# Reshaping a minibinder against a Pseudoalteromonas death domain-containing protein

The target, a death domain-containing protein from Pseudoalteromonas: MVKAWIKVGVRLAALLILSTQLGCSLHLVSEYDRASQNQMLSLMKKIDGFYLHMSNVTPTKRKFSHYTSGYTNIEVEINALLQRQKVRELNELTVKQVEILLELWQQGKLAHKTKDSISDFIIKRRRSEYQRVMLAMIRGEESKA

The starting binder, a minibinder of 71 residues: MSEEKFEKIRKKVDKYFAELDKLKEKIIKVRKSNGKLDPPTKFIKKLLILIIQMAEIPILKIMLKINDIDD

Computed backbone of the complex, before any changes:
């Protein structure tokens, strides 16, 4: 009887020690960063506004030269977001998401430059895709809060 | 690759993002209803966030590749 209680006490102590070790070593994701979330929301609006302005004229009036400033300004914003994500601990997946966003932006810019126009169909598709990508990051941040 | 095949893939990508957003909304709702989370719930929440982010990366890479080919 007494020896059985001692064995139970030792096992409970071992479980408590193991539990504290697991808790200290489990850093799964970055901490919530309100500034990052606000930056992502601002960027989502800027991307959509860029394409919405473009959609207000006909495809023949969408020469790439009319949009070089907009393309550059948004690329600067994506790079600023990328740098903020890189300095956050345990944030490599969010960094990768922003790297892919940058690639999407550069790919779309190159396609517009090459064809020197962009269709209504492509604009609608890209607006939808960017909204999905940005909401994924924004809601990912909010879920950490 | 045919336009029909591209469109099927785009619809699947959109569906996966929508399903992952539903999971995120459930996680967000737990935070709002509790105010403070006990340690096991915090751990499960963080684990779900990690799994969701891991799933989003290949979906984004598919989107990038489809747009590269289609453009």
């Amino acid at each position: 009887m007494v020896k059985a209680w001692i064995k139970v006490g030792v096992r409970l102590a071992a479980l408590l020690i193991l539990s504290t070790q697991l808790g200290c070593s489990l850093h799964l994701v970055s901490e919530y960063d309100r500034a990052s979330q606000n930056q992502m929301l601002s960027l989502m609006k800027k991307i959509d506004g860029f394409y919405l302005h473009m959609s207000n004229v006909t495809p023949t009036k969408r020469k790439f030269s009319h949009y070089t400033s907009g393309y550059t300004n948004i690329e600067v914003e994506i790079n600023a977001l990328l740098q903020r994500q890189k300095v956050r601990e345990l944030n490599e997946l969010t960094v990768k998401q922003v790297e892919i966003l940058l690639e999407l932006w550069q790919q779309g810019k190159l396609a517009h430059k090459t064809k020197d126009s962009i269709s209504d169909f492509i604009i609608k598709r890209r607006r939808s895709e960017y909204q999905r990508v940005m909401l994924a990051m924004i809601r990912g941040e909010e879920s950490k809060a | 690759m045919s336009e029909e095949k591209f469109e099927k893939i785009r619809k699947k990508v959109d569906k996966y993002f929508a399903e992952l957003d539903k999971l995120k909304e459930k996680i967000i709702k737990v935070r709002k209803s509790n105010g403070k989370l006990d340690p096991p719930t915090k751990f499960i929440k963080k684990l779900l966030i990690l799994i969701i982010q891991m799933a989003e990366i290949p979906i984004l890479k598919i989107m990038l590749k489809i747009n590269d080919i289609d453009d």

The site was mostly helical. The binder's first helix followed the target from Arg125 to Ser143, pairing acidic side chains with its arginines. The second helix ran from the target's loop at Leu28 and Val29, past Gln97, Ile100 and Leu104, to Arg125. Every structure described here, and every gain, loss or tie, was computed rather than measured.

## The first helix and the target's Arg132

The first design changed the binder's Ala18 to Ile, and its predicted affinity for the target rose. Alanine had only grazed the target's Arg132, whereas isoleucine rested against it. Arginine has a hydrocarbon stem beneath its charged tip, and covering that stem may have supplied the gain. This became the best design so far.

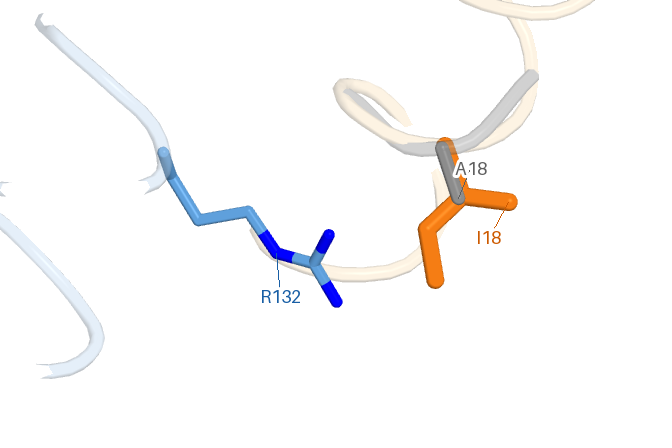
Ala18 to Ile beside the target's Arg132, with the old side chain in gray, the new one in orange and target residues in blue. In every panel, a dashed line is a polar contact in that particular model; some don't hold up in repeat predictions, and the text doesn't count them.

## Along the second helix

The next design, Phe43 to Lys, was classed as reducing predicted affinity. The phenylalanine had lain against the target's Leu26 and Leu28, but lysine found no lasting partner. A flexible, charged side chain was probably a poor substitute for a ring on this greasy loop, and Phe43 stayed.

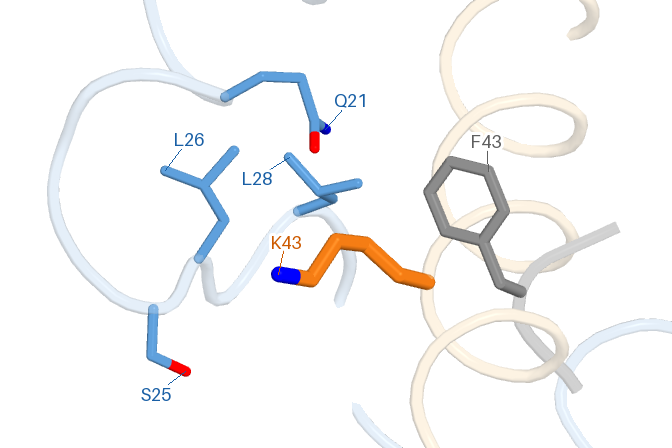
Phe43 to Lys, with the target's Gln21, Ser25, Leu26 and Leu28.

Against the target, the Met63 to Leu variant was predicted to perform on par with the best design so far. Methionine had touched the target's Leu104, Glu129 and Val133. Leucine no longer reached Val133 but kept the others, which apparently sufficed. Like the other ties, this change was not carried forward.

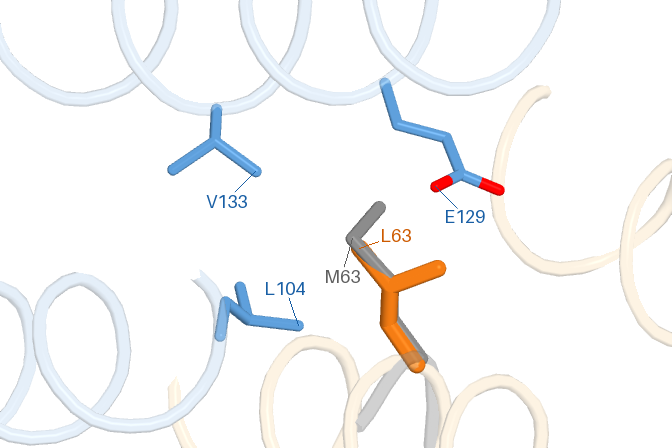
Met63 to Leu, with the target's Leu104, Glu129 and Val133.

Changing Met63 to Ala gave a design expected to bind more weakly. Alanine made no steady contact with the target's Leu104, Glu129 or Val133. Set beside the leucine result, this suggested that the position needed enough nonpolar bulk to reach the target, though not methionine specifically. Met63 was retained.

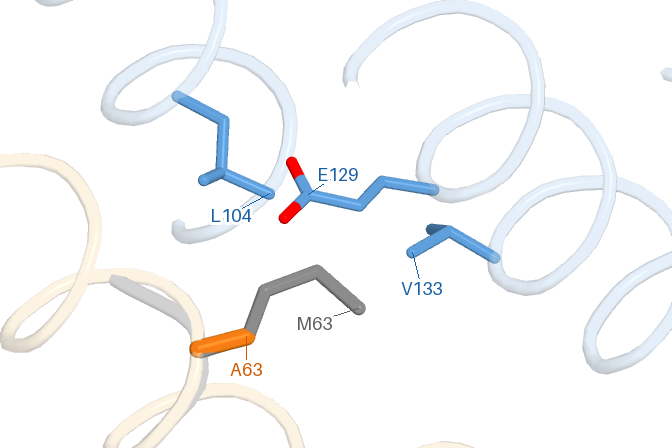
Met63 to Ala, with the target's Leu104, Glu129 and Val133.

With Leu47 changed to Ala, the modelled interaction was undisturbed. Leucine had leaned on the target's Leu28, which alanine only brushed. The binder's Phe43 and Lys46 also bordered that residue, perhaps making Leu47 dispensable.

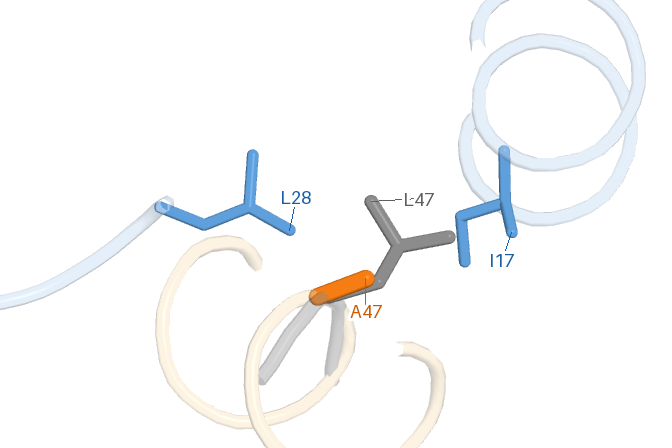
Leu47 to Ala near the target's Ile17 and Leu28, with the old binder laid onto the new pose.

In the modelled complex, the Asp68 to Glu variant bound as favorably as the best design so far. Both acids merely skimmed the target's Gln107, so the extra length apparently offered little. The binder's Asp71 lost contact with the target's Ala111 at no evident cost.

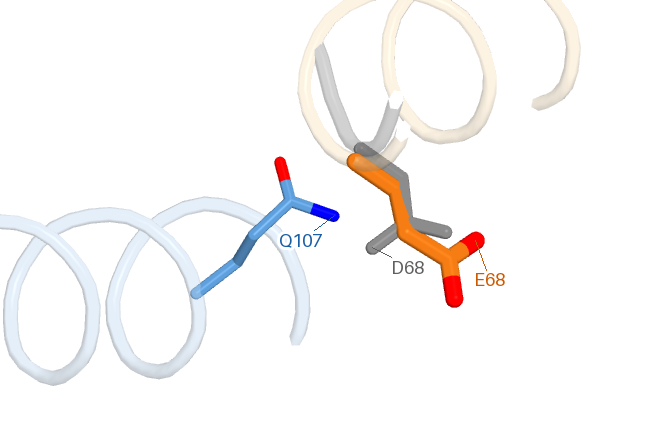
Asp68 to Glu beside the target's Gln107.

When the binder's Leu50 became Met, predicted affinity held steady. Either side chain sat against the target's Val29, as one might expect from an exchange between nonpolar residues of similar size.

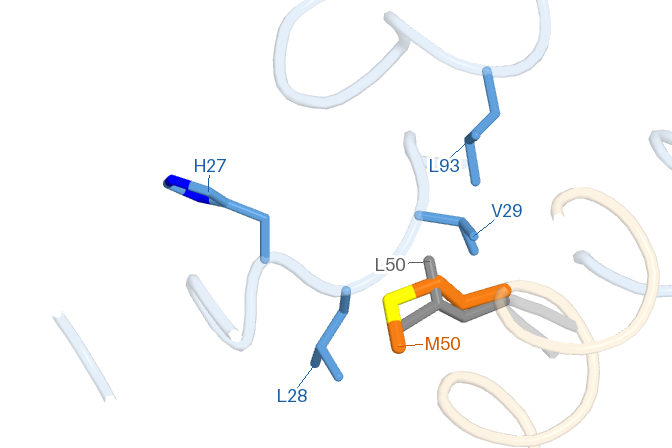
Leu50 to Met, with the target's His27, Leu28, Val29 and Leu93.

## Across both helices

A design combining Lys24 to Phe, Arg31 to Lys, Leu60 to Met and Leu64 to Lys was classed as enhancing predicted affinity. At position 24, lysine had hydrogen-bonded to the backbone of the target's Ala136 and touched Arg139 and Gly140. Phenylalanine gave up the bond but extended the contact to Ser143. Since glycine has no side chain, a flat ring can lie close to the helix there.

Lys31 lost the arginine's salt bridge to the target's Glu142 and its contact with Ala145, while the binder's Lys32 gained a bond to the Ala145 backbone. Met60 kept the leucine's contacts with the target's Gln97, Ile100 and Val133. Lys64 stayed against the target's Glu103 and Leu104, but a backbone hydrogen bond to Gln107 passed from this position to the binder's Asn67. No single change could be credited, and all were carried forward in the new best design so far.

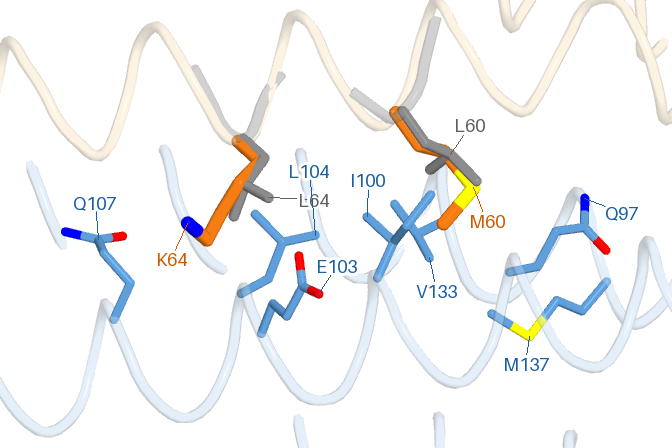
Leu60 to Met and Leu64 to Lys, with target residues including Gln97, Ile100, Glu103, Leu104 and Val133.

A variant with Ile18 to Lys, Lys45 to Leu, Asp70 to Glu and Asp71 to Asn was predicted to match the best design so far. Lys18 still lay along the target's Arg132, despite their like charges, and Glu70 preserved the salt bridge to Arg125. Leu45 lost the lysine's bonds to the backbone of the target's Ser143 and Ala145, but the binder's Lys31 bonded to that stretch instead, possibly compensating. Asn71 traded the aspartate's links to the target's Gln107, Arg125 and Arg126 for contact with Ala111.

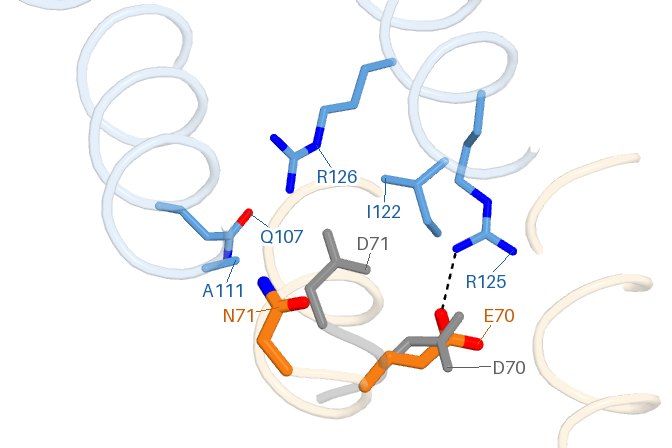
Asp71 to Asn and Asp70 to Glu, with the target's Gln107, Ala111, Ile122, Arg125 and Arg126.

Taken together, Arg10 to Gln, Phe24 to Met, Ile28 to Val and Asn67 to Asp gave much weaker predicted binding. Gln10 lost the salt bridge to the target's Glu129. Asp67 gained one with the target's Arg125, but lost its hydrogen bonds to Gln107 and Glu129 and put a negative charge beside the latter. Met24 kept the ring's partners, while Val28 fell short of the target's Arg139. The harsher electrostatics around Glu129 offered a plausible explanation, though the design was dropped without isolating a cause.

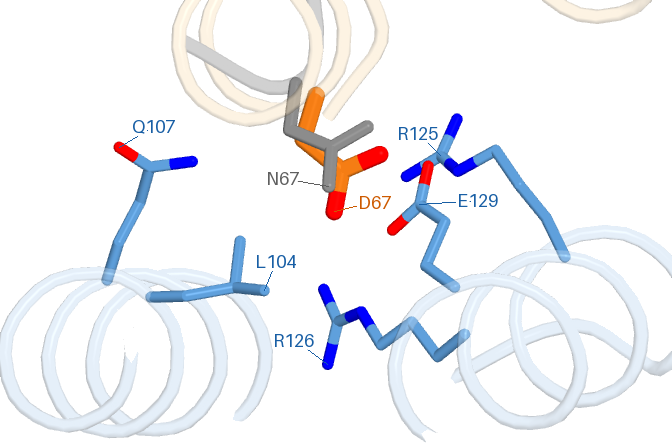
Asp67 in place of Asn67, with the target's Leu104, Gln107, Arg125, Arg126 and Glu129.

With Asp14 to Thr, Phe17 to Val, Ile28 to Glu and Ile49 to Val, the modelled interaction was severely undermined. Thr14 could not keep the salt bridge to the target's Arg132, and Val17 lost the ring's hold on Arg132 and Ala136. Glu28 replaced close packing with a like charge near the target's Glu142. Val49 left the target's Val29 and Lys144, touching Gly140 and Ser143. The binder's Ile18 also slipped off Arg132, so weakened support along the first helix probably contributed. These changes were discarded.

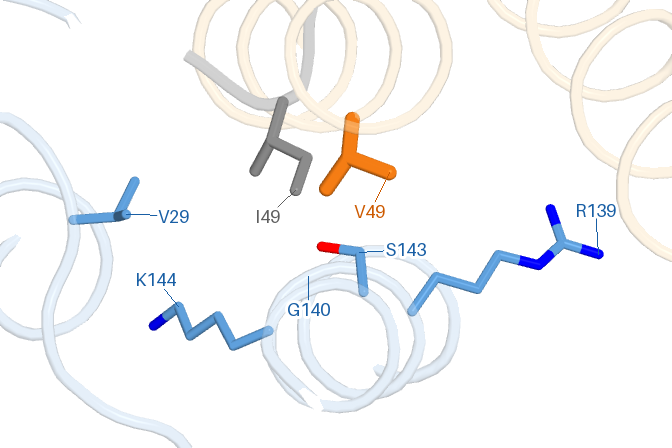
Ile49 to Val, with the target's Val29, Arg139, Gly140, Ser143 and Lys144.

## The target's loop and central patch

In the computed complex, the Lys46 to Glu variant bound as favorably as the best design so far. Reversing the charge removed a salt bridge to the target's Glu31. However, glutamate stayed against the target's Leu28 and Val29 and hydrogen-bonded to the Leu28 backbone, which may have evened the trade.

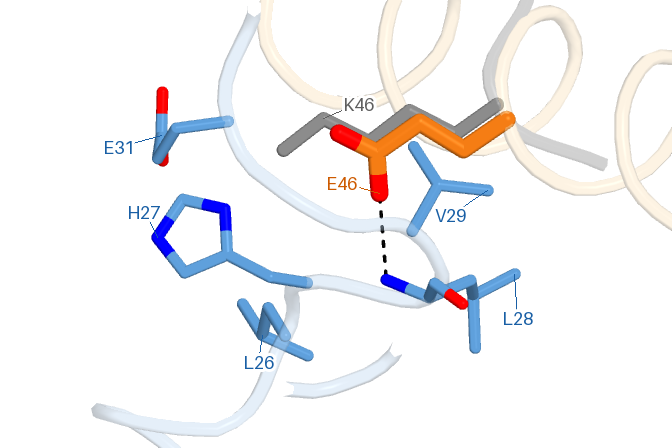
Lys46 to Glu, with the target's loop from Leu26 to Val29 and Glu31.

The binder was next modified by Phe17 to Tyr, Phe43 to Glu, Leu50 to Gln and Met63 to Lys, and its predicted affinity fell sharply. No reliable bound arrangement emerged, so the new contacts could not be read. The old side chains had covered the target's Arg132 and Ala136, Leu28, Val29, and the patch around Leu104, respectively. Adding polarity at all these places may have removed too much hydrophobic contact, and the design was set aside.

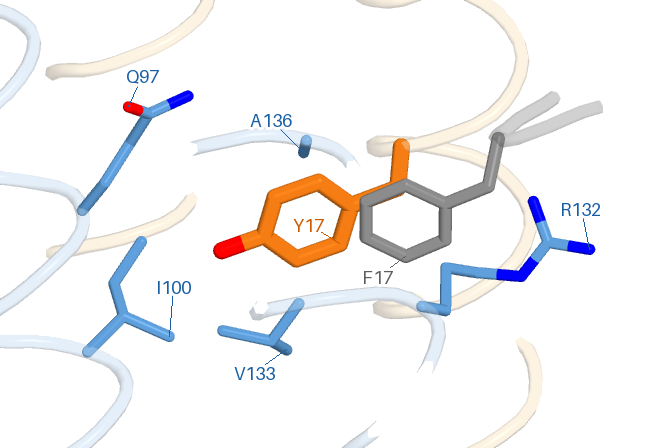
Phe17 to Tyr, with the target's Gln97, Ile100, Arg132, Val133 and Ala136.

Met63 to Leu, now made in the binder carrying Phe24 and Met60, was classed as neutral for predicted affinity. As before, leucine met the target's Leu104 and Glu129 but missed Val133. The tolerance had survived changes to neighboring residues.

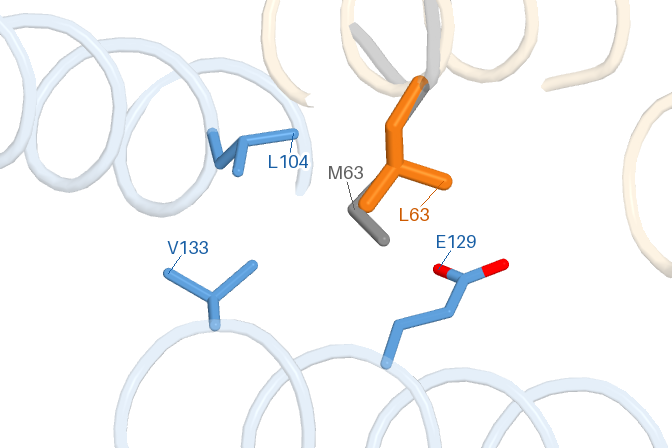
Met63 to Leu on the updated binder, with the target's Leu104, Glu129 and Val133.

## The binder's tail and the target's charged surface

The Asp71 to His variant was predicted to perform far worse than the best design so far and was not kept. Aspartate had hydrogen-bonded to the target's Gln107 and formed salt bridges with Arg125 and Arg126, whereas histidine held on to nothing. The binder shifted, and even its distant Phe43 left the target's Leu28. Lost charge was unlikely to be the whole story, because Asn71 had been tolerated alongside other changes. The bulkier ring may have fitted poorly, but the contacts did not settle this.

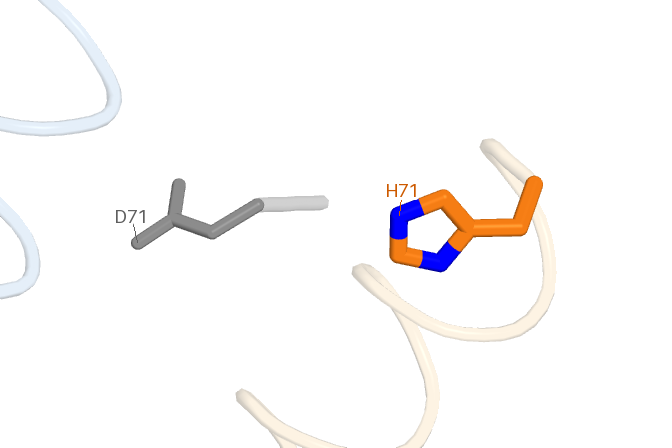
Asp71 to His, with the old binder laid onto the new pose and no target residue close enough to draw.

All told, a design with Asp21 to Asn, Lys32 to Asp, Met54 to Asn and Met63 to Asn was expected to bind much more weakly. Asn21 lost the salt bridge to the target's Arg139, and Asp32 lost the bond to the Ala145 backbone. Asn54 still touched the target's Leu93, but Asn63 kept only Glu129, leaving Leu104 and Val133. That retreat echoed the alanine result, although any of the changes could have contributed. None was kept.

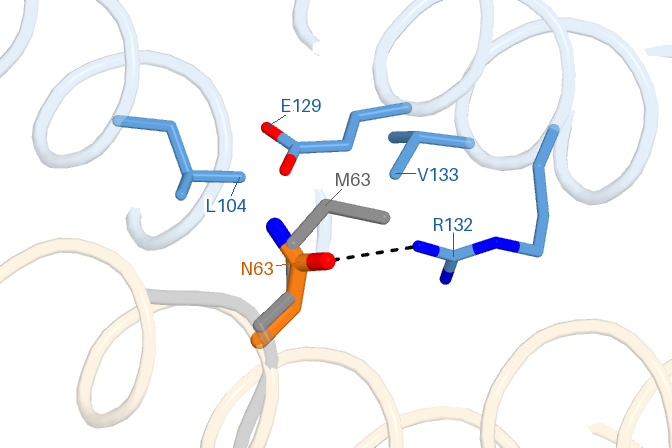
Met63 to Asn, with the target's Leu104, Glu129, Arg132 and Val133.

Changing Phe24 to Glu badly undermined the modelled interaction. The ring had covered the target's Arg139, Gly140 and Ser143, while glutamate only grazed Arg139 and Ser143 and formed no salt bridge. The binder already had Asp21 and Glu25 beside that arginine, so nonpolar coverage was probably worth more than another acid. Phe24 stayed.

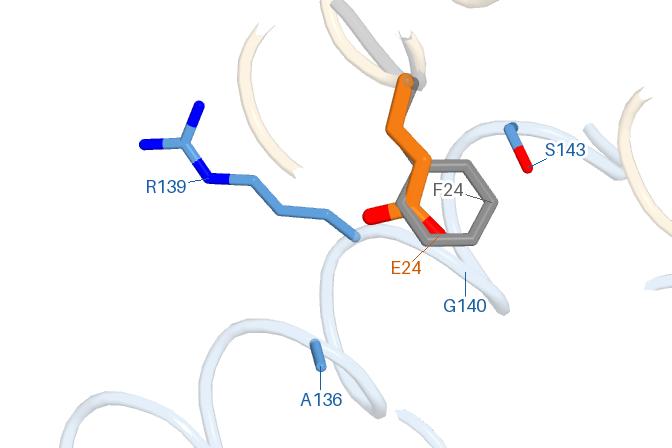
Phe24 to Glu, with the target's Ala136, Arg139, Gly140 and Ser143.

In the modelled complex, the Glu56 to Val variant bound about as favorably as the best design so far. Glutamate had hydrogen-bonded to the target's Gln97, whereas valine nestled against Gln97 and Ala136. New packing seemed to offset the lost bond.

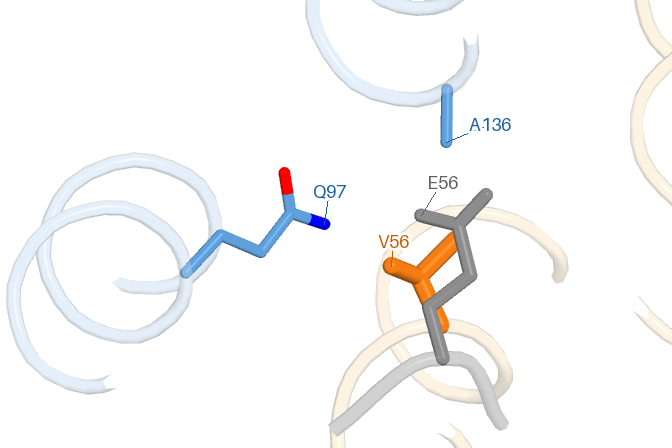
Glu56 to Val, with the target's Gln97 and Ala136.

## The interface as a whole

The best design overall carried Ala18 to Ile, Lys24 to Phe, Arg31 to Lys, Leu60 to Met and Leu64 to Lys. It was predicted to bind better than the start, with a confidently modelled interface.

Its sequence: MSEEKFEKIRKKVDKYFIELDKLFEKIIKVKKSNGKLDPPTKFIKKLLILIIQMAEIPIMKIMKKINDIDD

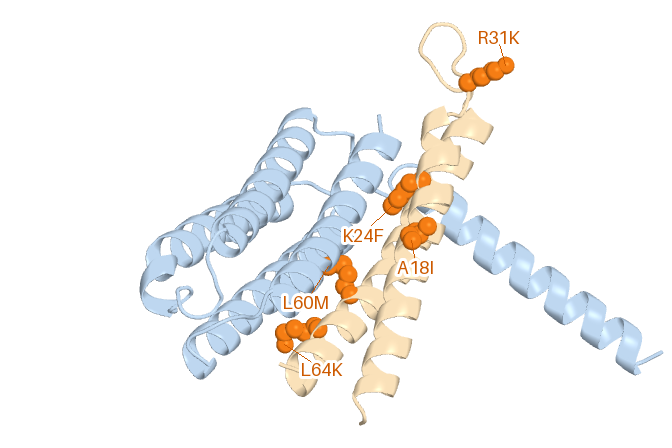
The whole final complex, with the target in pale blue, the binder in pale orange and side chains that differ from the start as orange spheres.

For this target, the predictions favored substantial nonpolar side chains at a few binder positions: Phe24 over the target's Gly140, Phe43 against Leu28, and methionine or leucine at 63 against Leu104. Position 18 did better with a side chain long enough to lie along the target's Arg132. Positions 46, 47, 50, 56 and 68 tolerated the single changes tried.

The favored design also matched the target's arginines with acids: Asp14 for Arg132, Asp21 and Glu25 for Arg139, and Asp70 and Asp71 for Arg125 and Arg126. Only the last of these acids was changed alone, and support for the binder's Arg10, Phe17, Ile28 and Asn67 likewise came from grouped changes.

The predictions argued against alanine at 63, lysine at 43, glutamate at 24 and histidine at 71. More tentatively, they favored keeping new acids away from the target's Glu129 and Glu142.